Q: The target is a bacterial ASCH domain-containing protein: MRVMRIRRPSYDAIMAGQKTLEVRVGYDHIKRYQGGEVIQLETSGASATLRIKAIRTYANFEEMLAVEEWQKIAPDAGDASTALRLIREIYPPEKEALGVYVFEVEPVTD

The starting design is an 84-residue minibinder: MKEEIKKDFLKILKFAQENPDATNPDMKKFMSKVVKKKYGLTDKDIDKLLEIFINGLAEAEYYPPPKILDKAIKEFAEYIIKNQ

Co-folded model of the target and the binder:
């Protein structure tokens, strides 16, 4: 089973149903995931099973945010401009250039 | 000391990059191998160091930009120095 690691606040938001979209860039290990795949979501001191409902790709973060709901990516950001700024602090332009991957996810309760 | 801890941190980072499916137990085992005996740490100390490592770097998929990397190294080293 593939593992996705995340910081605790984002983990909690996914498990609460507030966050349904996870944004990554096109590293080789990110390209392995498939729609429908069940994965382990891990954070410090907790883990859960997720289903990847869909994977969508974009050339850059602006194109992504023109389509995706920023509230489902970063529920605490307050607006789309803040969500974009936070994402860019993680992924500078050279990482963005690898391609933007949006994972639509849901907890598996079974 | 600080430079040696930085080298140990980077070894653990490389392990995470090379093993994207490593679980928290796998990460704890490797981190313990690198730093536990070397710095006289307890298992509780390793749990805290793993917390620092995951919360600092997992968001960047273990390919952090320099600012994120430097912050995580500093926190990791400060914890070891305080608790050895």
């Amino acid at each position: 089973m593939r593992v996705m690691r995340i910081r605790r606040p984002s983990y909690d938001a996914i498990m609460a149903g507030q966050k349904t979209l996870e944004v990554r860039v096109g590293y080789d290990h990110i390209k392995r995931y498939q729609g429908g795949e069940v994965i382990q979501l891990e954070t410090s001191g907790a883990s859960a099973t997720l289903r990847i409902k869909a994977i969508r790709t974009y050339a850059n973060f602006e194109e992504m945010l023109a389509v995706e709901e920023w509230q489902k990516i970063a529920p605490d950001a307050g607006d789309a401009s803040t969500a974009l700024r936070l994402i860019r602090e993680i992924y500078p332009p050279e990482k963005e250039a690898l391609g933007v991957y949006v994972f639509e996810v849901e907890p598996v309760t079974d | 000391m600080k430079e040696e801890i930085k080298k140990d941190f980077l070894k653990i980072l490389k392990f995470a990059q090379e093993n994207p499916d490593a679980t928290n137990p796998d990460m704890k085992k490797f981190m313990s191998k690198v730093v536990k005996k070397k710095y006289g740490l307890t298992d509780k100390d390793i749990d805290k160091l793993l917390e620092i490592f995951i919360n600092g770097l997992a968001e960047a998929e273990y390919y952090p930009p320099p600012k994120i990397l430097d912050k995580a190294i500093k926190e990791f080293a400060e914890y070891i120095i305080k608790n050895q």

Where do they meet?

A: The binder's loop at Pro20 to Ala22 lies against target Arg2, Val3, Arg5 and His29. Its second and third helices meet target Glu42 to Ser44, and its loop from Ala58 to Tyr63 faces a basic and aromatic surface that includes target Arg7, Arg24, Tyr27 and Tyr91. All structures and binding outcomes here are computed predictions, not measurements.

Q: The first step is I80V in the binder. Is it beneficial, detrimental or neutral?

A: Neutral, by prediction. Position 80 is in the fourth helix, and neither isoleucine nor the smaller valine keeps up any contact with the target. The starting design remains the parent, the best design so far and the basis for the next mutation.

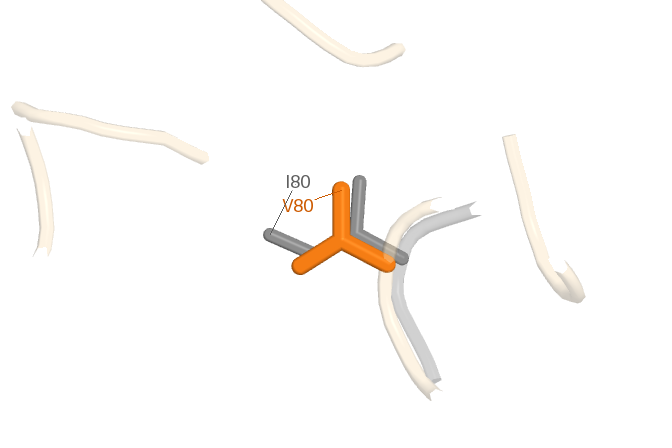
I80V, with the old side chain gray and the new one orange; target residues, blue in other close-ups, are too distant to appear. These views use one predicted model apiece and draw its polar contacts as dashes; the text follows the consensus of the predictions, so the two can differ.

Q: Are N24D, M27F and E59M together favourable or unfavourable for binding?

A: Unfavourable, the prediction says, so the parent stays. In its second helix, Asn24 hydrogen-bonds with target Glu42 and Thr43, and Met27 grazes target Arg5. Its loop residue Glu59 forms a salt bridge with target Arg7. The variant cannot be placed reliably. Losing that bridge or bringing an acid near Glu42 could hurt, but the mutations cannot be judged separately.

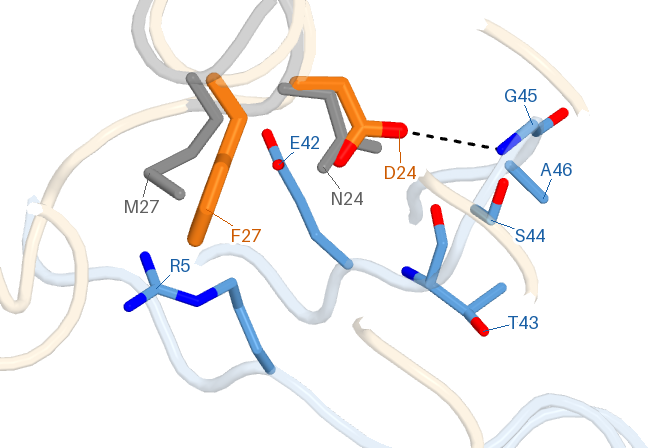
N24D and M27F beside target Arg5 and Glu42 to Ala46.

Q: Could P20Y, E59R and Y63L boost affinity?

A: No, they are predicted to reduce it sharply, and are dropped. In the parent's loops, Pro20 rests on target His29, Glu59 pairs with target Arg7, and Tyr63 lies against target Tyr27. No dependable complex emerges for the variant. Repulsion between the new arginine and Arg7 is plausible, though either other mutation may contribute.

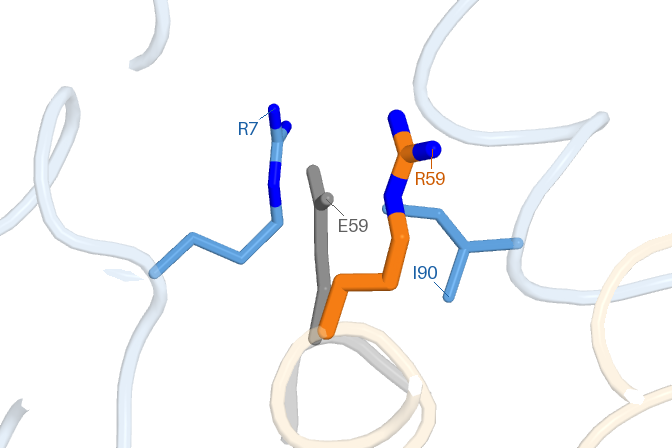
E59R with target Arg7 and Ile90.

Q: Is E61F an upgrade or a downgrade?

A: A large predicted upgrade, and the new parent. The binder's Glu61 sits among target Arg24, Tyr27, His29 and Ile30, with a salt bridge to Arg24. Phe61 leaves that site and only brushes target Arg5. Its loop neighbours shift: Ala58 moves from target Arg5 to Arg7, Tyr62 moves from Arg5 to Tyr27, and Glu59 gains contact with Arg24 while losing a backbone hydrogen bond to target Tyr91. The benefit probably comes from this rearrangement, since the ring itself touches so little.

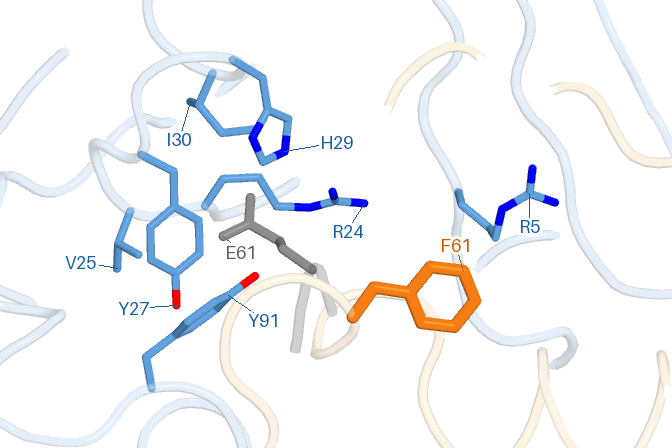
E61F with target Arg5, Arg24, Tyr27, His29 and Ile30.

Q: What is the expected binding outcome of Y63F?

A: Probably unchanged binding, so Tyr63 stays. This binder loop residue lies against target Tyr27, Pro92 and Lys95. Phenylalanine keeps the contacts with Tyr27 and Lys95, suggesting that the hydroxyl and the Pro92 contact add little.

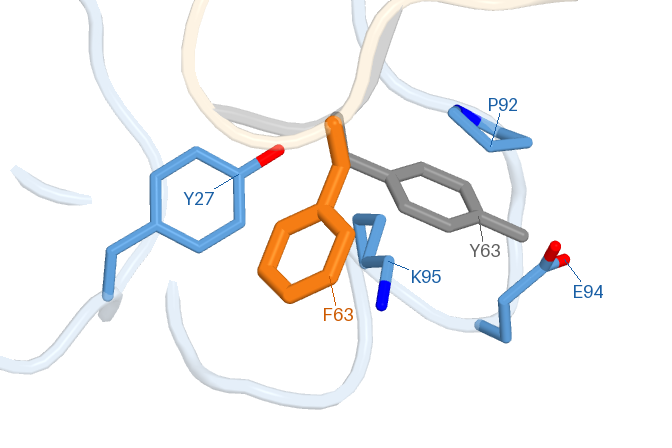
Y63F beside target Tyr27, Pro92, Glu94 and Lys95.

Q: Which label fits Y62R: beneficial, detrimental or neutral?

A: Strongly detrimental in the prediction, and not kept. The binder's Tyr62 rests against target Tyr27 and His29, whereas arginine keeps only His29, adding a hydrogen bond to it. Binder Thr23 gains a backbone hydrogen bond to target Arg5, but binder Ile54 and Pro65 lose touch with target Arg5 and Ile90, respectively. The new bonds apparently cannot make up for the lost packing.

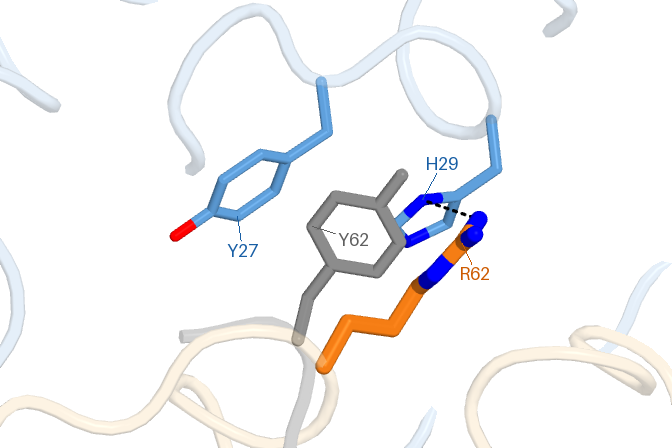
Y62R with target Tyr27 and His29.

Q: Is Y63V favourable or unfavourable?

A: Unfavourable as modelled, so the parent stands. Valine still reaches target Tyr27 and Lys95 and loses Pro92, just as phenylalanine does, so the contact partners alone don't explain the difference. A broad aromatic ring may cover this surface better than a short, branched side chain.

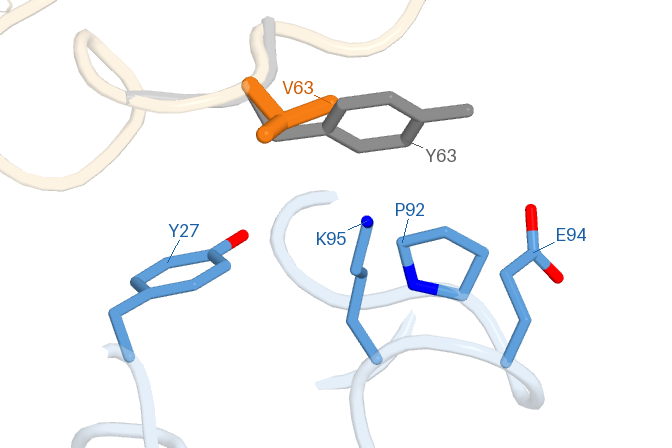
Y63V beside target Tyr27, Pro92, Glu94 and Lys95.

Q: Could D21A, E51R and E59K strengthen binding?

A: No, predicted binding falls steeply, and none is kept. In the parent, loop residue Asp21 touches target Arg2, hydrogen-bonds to the Val3 backbone and forms a salt bridge with Arg32. Glu51, in the binder's third helix, meets target Ser44, while Glu59 pairs with target Arg7. The variant has no trustworthy placement. Removing these acids and adding positive charge probably suits an arginine-rich surface poorly, though no single mutation can be blamed.

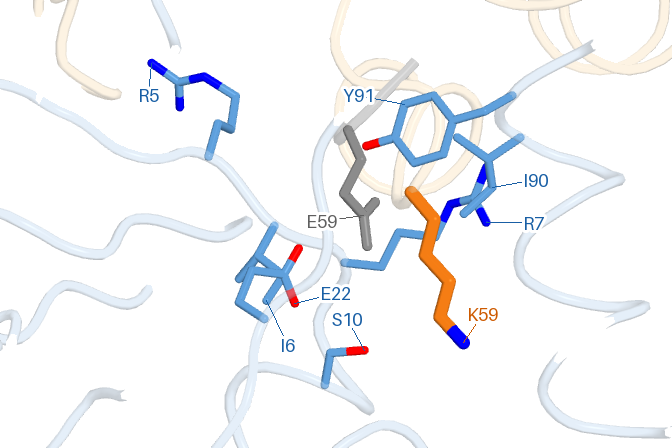
E59K, with the variant laid onto the earlier design's pose, near target Arg5, Arg7, Glu22 and Ile90.

Q: Is E59W alone an upgrade or a downgrade?

A: A large predicted downgrade, so Glu59 stays. Despite lying near the like-charged target Glu22, the glutamate holds target Arg7 by a salt bridge and a hydrogen bond to its backbone. Tryptophan still touches target Arg7 and Ile90, and its backbone bonds to target Tyr91, but both polar links to Arg7 vanish, along with the Arg24 contact. Binder Ile54 also loses target Arg5. Bulk seems a poor substitute for charge pairing here.

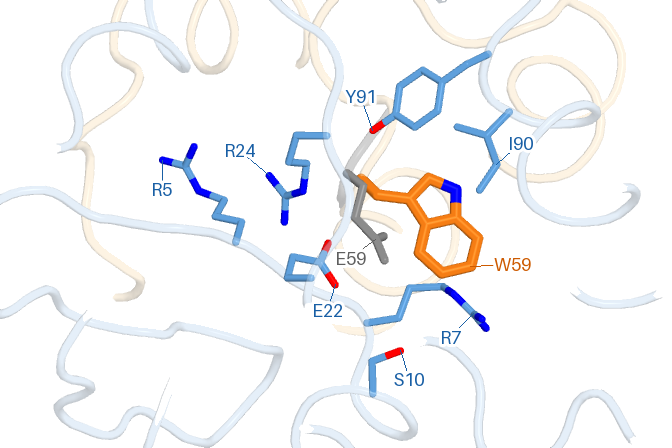
E59W among target Arg7, Glu22, Arg24, Ile90 and Tyr91.

Q: What outcome is expected for N55D?

A: Improved binding is expected, and this becomes the parent. In the binder's third helix, Asn55 only skims target Arg7, Arg8, Thr43 and Ser44. Aspartate, nearly the same size, makes a hydrogen bond to Ser44. Its carboxylate is a strong acceptor, and the nearby arginines may also favour its charge.

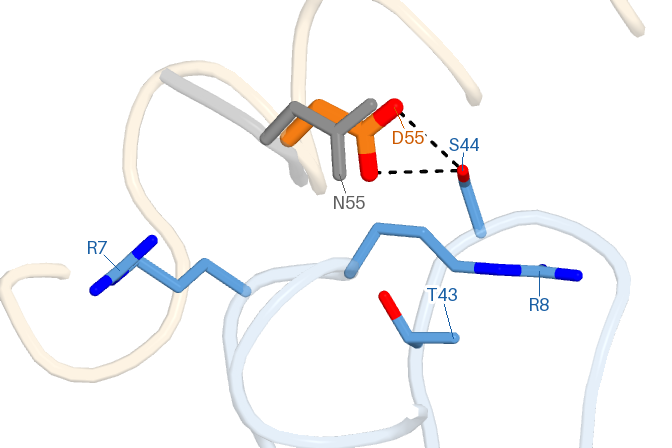
N55D with target Arg7, Arg8, Thr43 and Ser44.

Q: Is F61Q beneficial, detrimental or neutral?

A: Markedly detrimental by prediction, so the parent keeps Phe61, which here just grazes target His29. Glutamine settles among target Arg24, Tyr27, Ile30 and Tyr91, hydrogen-bonding to Tyr91 and the Val25 backbone. The binder loop slips back toward its starting arrangement: Ala58 and Tyr62 leave target Arg7 and Tyr27 for Arg5, and Glu59 swaps its bond to the Arg7 backbone for one to Tyr91. Filling this site appears to cost the neighbours more than it gains.

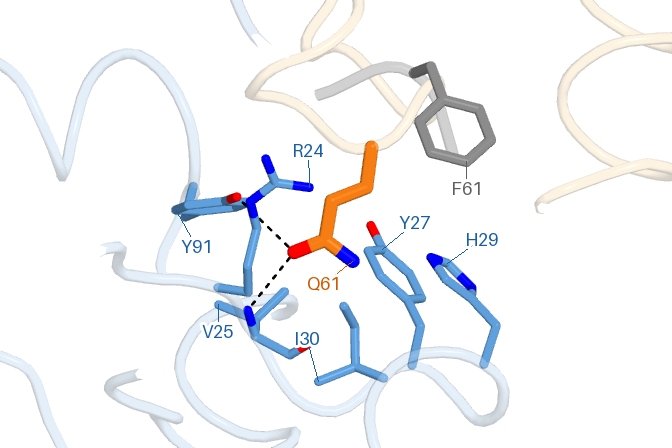
F61Q, with the old binder laid onto the new pose, near target Arg24, Val25, Tyr27, Ile30 and Tyr91.

Q: On the current parent, is I80V favourable or unfavourable?

A: Neither; the prediction again looks neutral, and the parent is unchanged. Both side chains at this fourth-helix position lack lasting contact with the target.

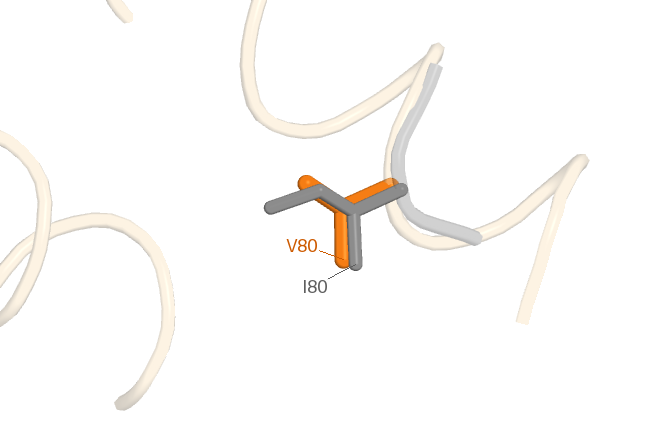
I80V, with no target residue near enough to be drawn.

Q: Could I54V, D55N and Y62D raise affinity?

A: No, predicted affinity drops, and they are set aside. In the third helix, Val54 keeps isoleucine's contacts with target Thr43 and Ser44, while Asn55 gives up the hydrogen bond to Ser44. In the loop, Asp62 still touches target Tyr27 and His29 and adds a hydrogen bond to His29. Undoing N55D probably contributes, but this step cannot show what the other mutations do.

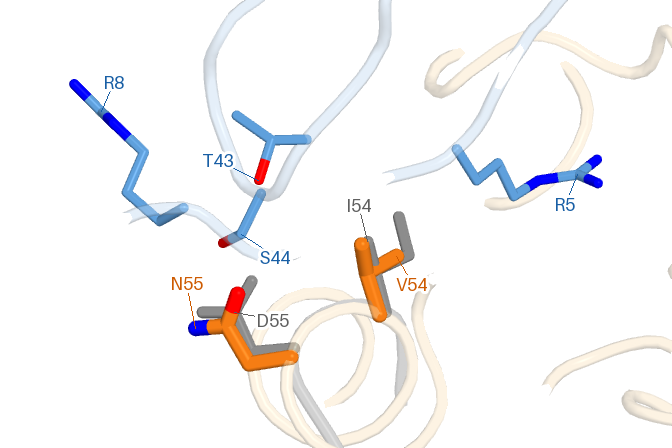
I54V and D55N beside target Arg5, Arg8, Thr43 and Ser44.

Q: Is the A58N variant an upgrade or a downgrade?

A: A large downgrade as computed, so Ala58 remains. This small loop residue fits against target Ile6 and Arg7. Asparagine keeps only Arg7, and its neighbour Glu59 loses the hydrogen bond to that residue's backbone. A larger, polar side chain may stop the loop from sitting close.

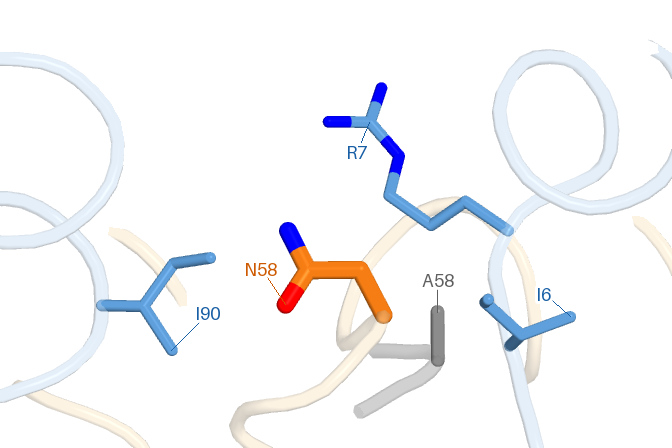
A58N with target Ile6, Arg7 and Ile90.

Q: What is the expected outcome of combining E51N, F61Q and I80V?

A: Improved predicted binding, making this the parent. In the third helix, Asn51 keeps glutamate's contact with target Ser44 and adds a hydrogen bond to the Gly45 backbone. Gln61 merely brushes target Arg5, where Phe61 brushes His29, and this time stays out of the Arg24 site. Val80 has no stable target contact, and binder Asn24 loses a hydrogen bond to target Arg5. E51N is a plausible source of the gain, since neither other mutation helps alone, but it is not tested by itself.

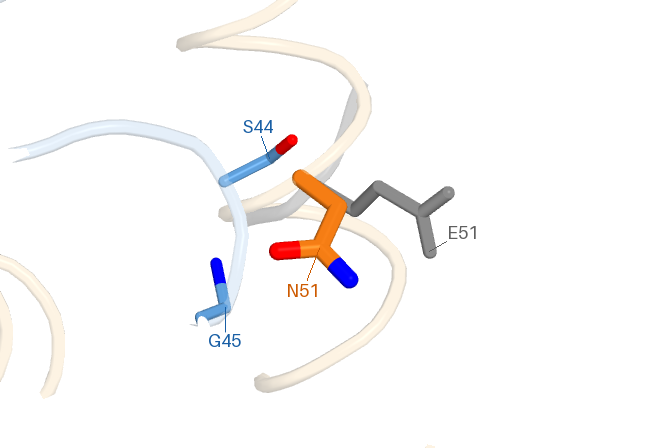
E51N beside target Ser44 and Gly45.

Q: Would you call A60L beneficial, detrimental or neutral?

A: Detrimental in the prediction, so Ala60 stays. Alanine in this loop hardly reaches target Ile90; leucine presses against it, while binder Glu59 loses its own Ile90 contact. Binder Asp21 gains a salt bridge with target Arg32, and Ala58 a contact with target Arg5, yet displacing Glu59 may outweigh both.

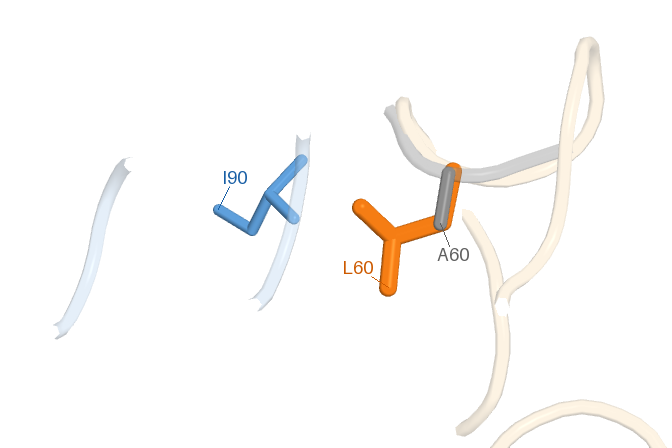
A60L with target Ile90.

Q: Is D55P favourable or unfavourable?

A: Highly unfavourable by prediction, and not adopted. The parent's Asp55 hydrogen-bonds to target Ser44, while the variant's position on the target is uncertain. Proline cannot make that side-chain bond and, lacking a backbone amide hydrogen, may distort the third helix.

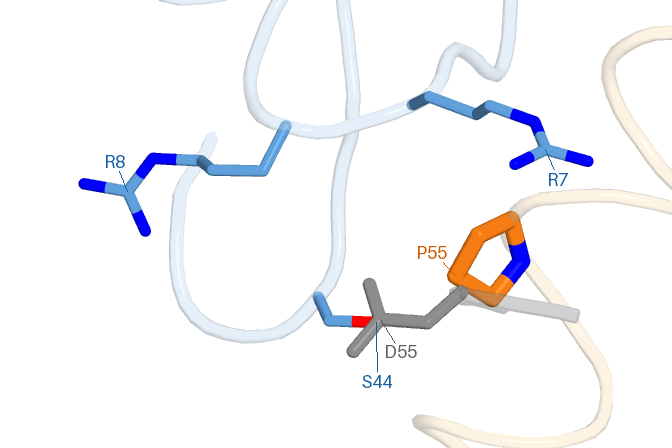
D55P near target Arg7, Arg8 and Ser44.

Q: Which design is best overall?

A: The one carrying E51N, N55D, E61Q and I80V relative to the start. Its predicted binding is far better than the starting design's, and its interface is modelled with confidence. Its sequence is: MKEEIKKDFLKILKFAQENPDATNPDMKKFMSKVVKKKYGLTDKDIDKLLNIFIDGLAEAQYYPPPKILDKAIKEFAEYVIKNQ

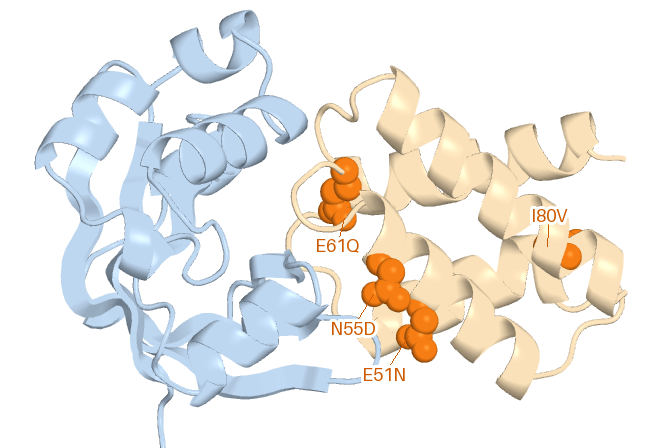
The whole final complex, with the target pale blue, the binder pale orange and side chains that differ from the start as orange spheres.

Q: What does this target want from a binder?

A: The predictions favour a closely seated binder loop, with a small Ala58 against target Ile6 and Arg7, an acidic Glu59 paired with Arg7, and alanine over leucine at position 60. They favour Tyr62 against target Tyr27 and His29, and an aromatic ring at binder position 63 against target Tyr27 and Lys95. Binder residue 61 does best when it stays out of the site by target Arg24, which for glutamine depends on the accompanying mutations.

In the third helix, they favour short hydrogen-bonding side chains around the hydrophobic Ile54: Asp55 for target Ser44 and, less certainly, Asn51 for target Gly45. Binder Asp21, Ala22 and Asn24 add hydrogen bonds involving the backbone along the target's strands, though none is tested alone.

The predictions argue against trading the binder's acids for positive charges, enlarging positions 58 to 60, or placing arginine at 62, valine at 63 or proline at 55. They also suggest judging each new contact by what it costs the neighbouring residues.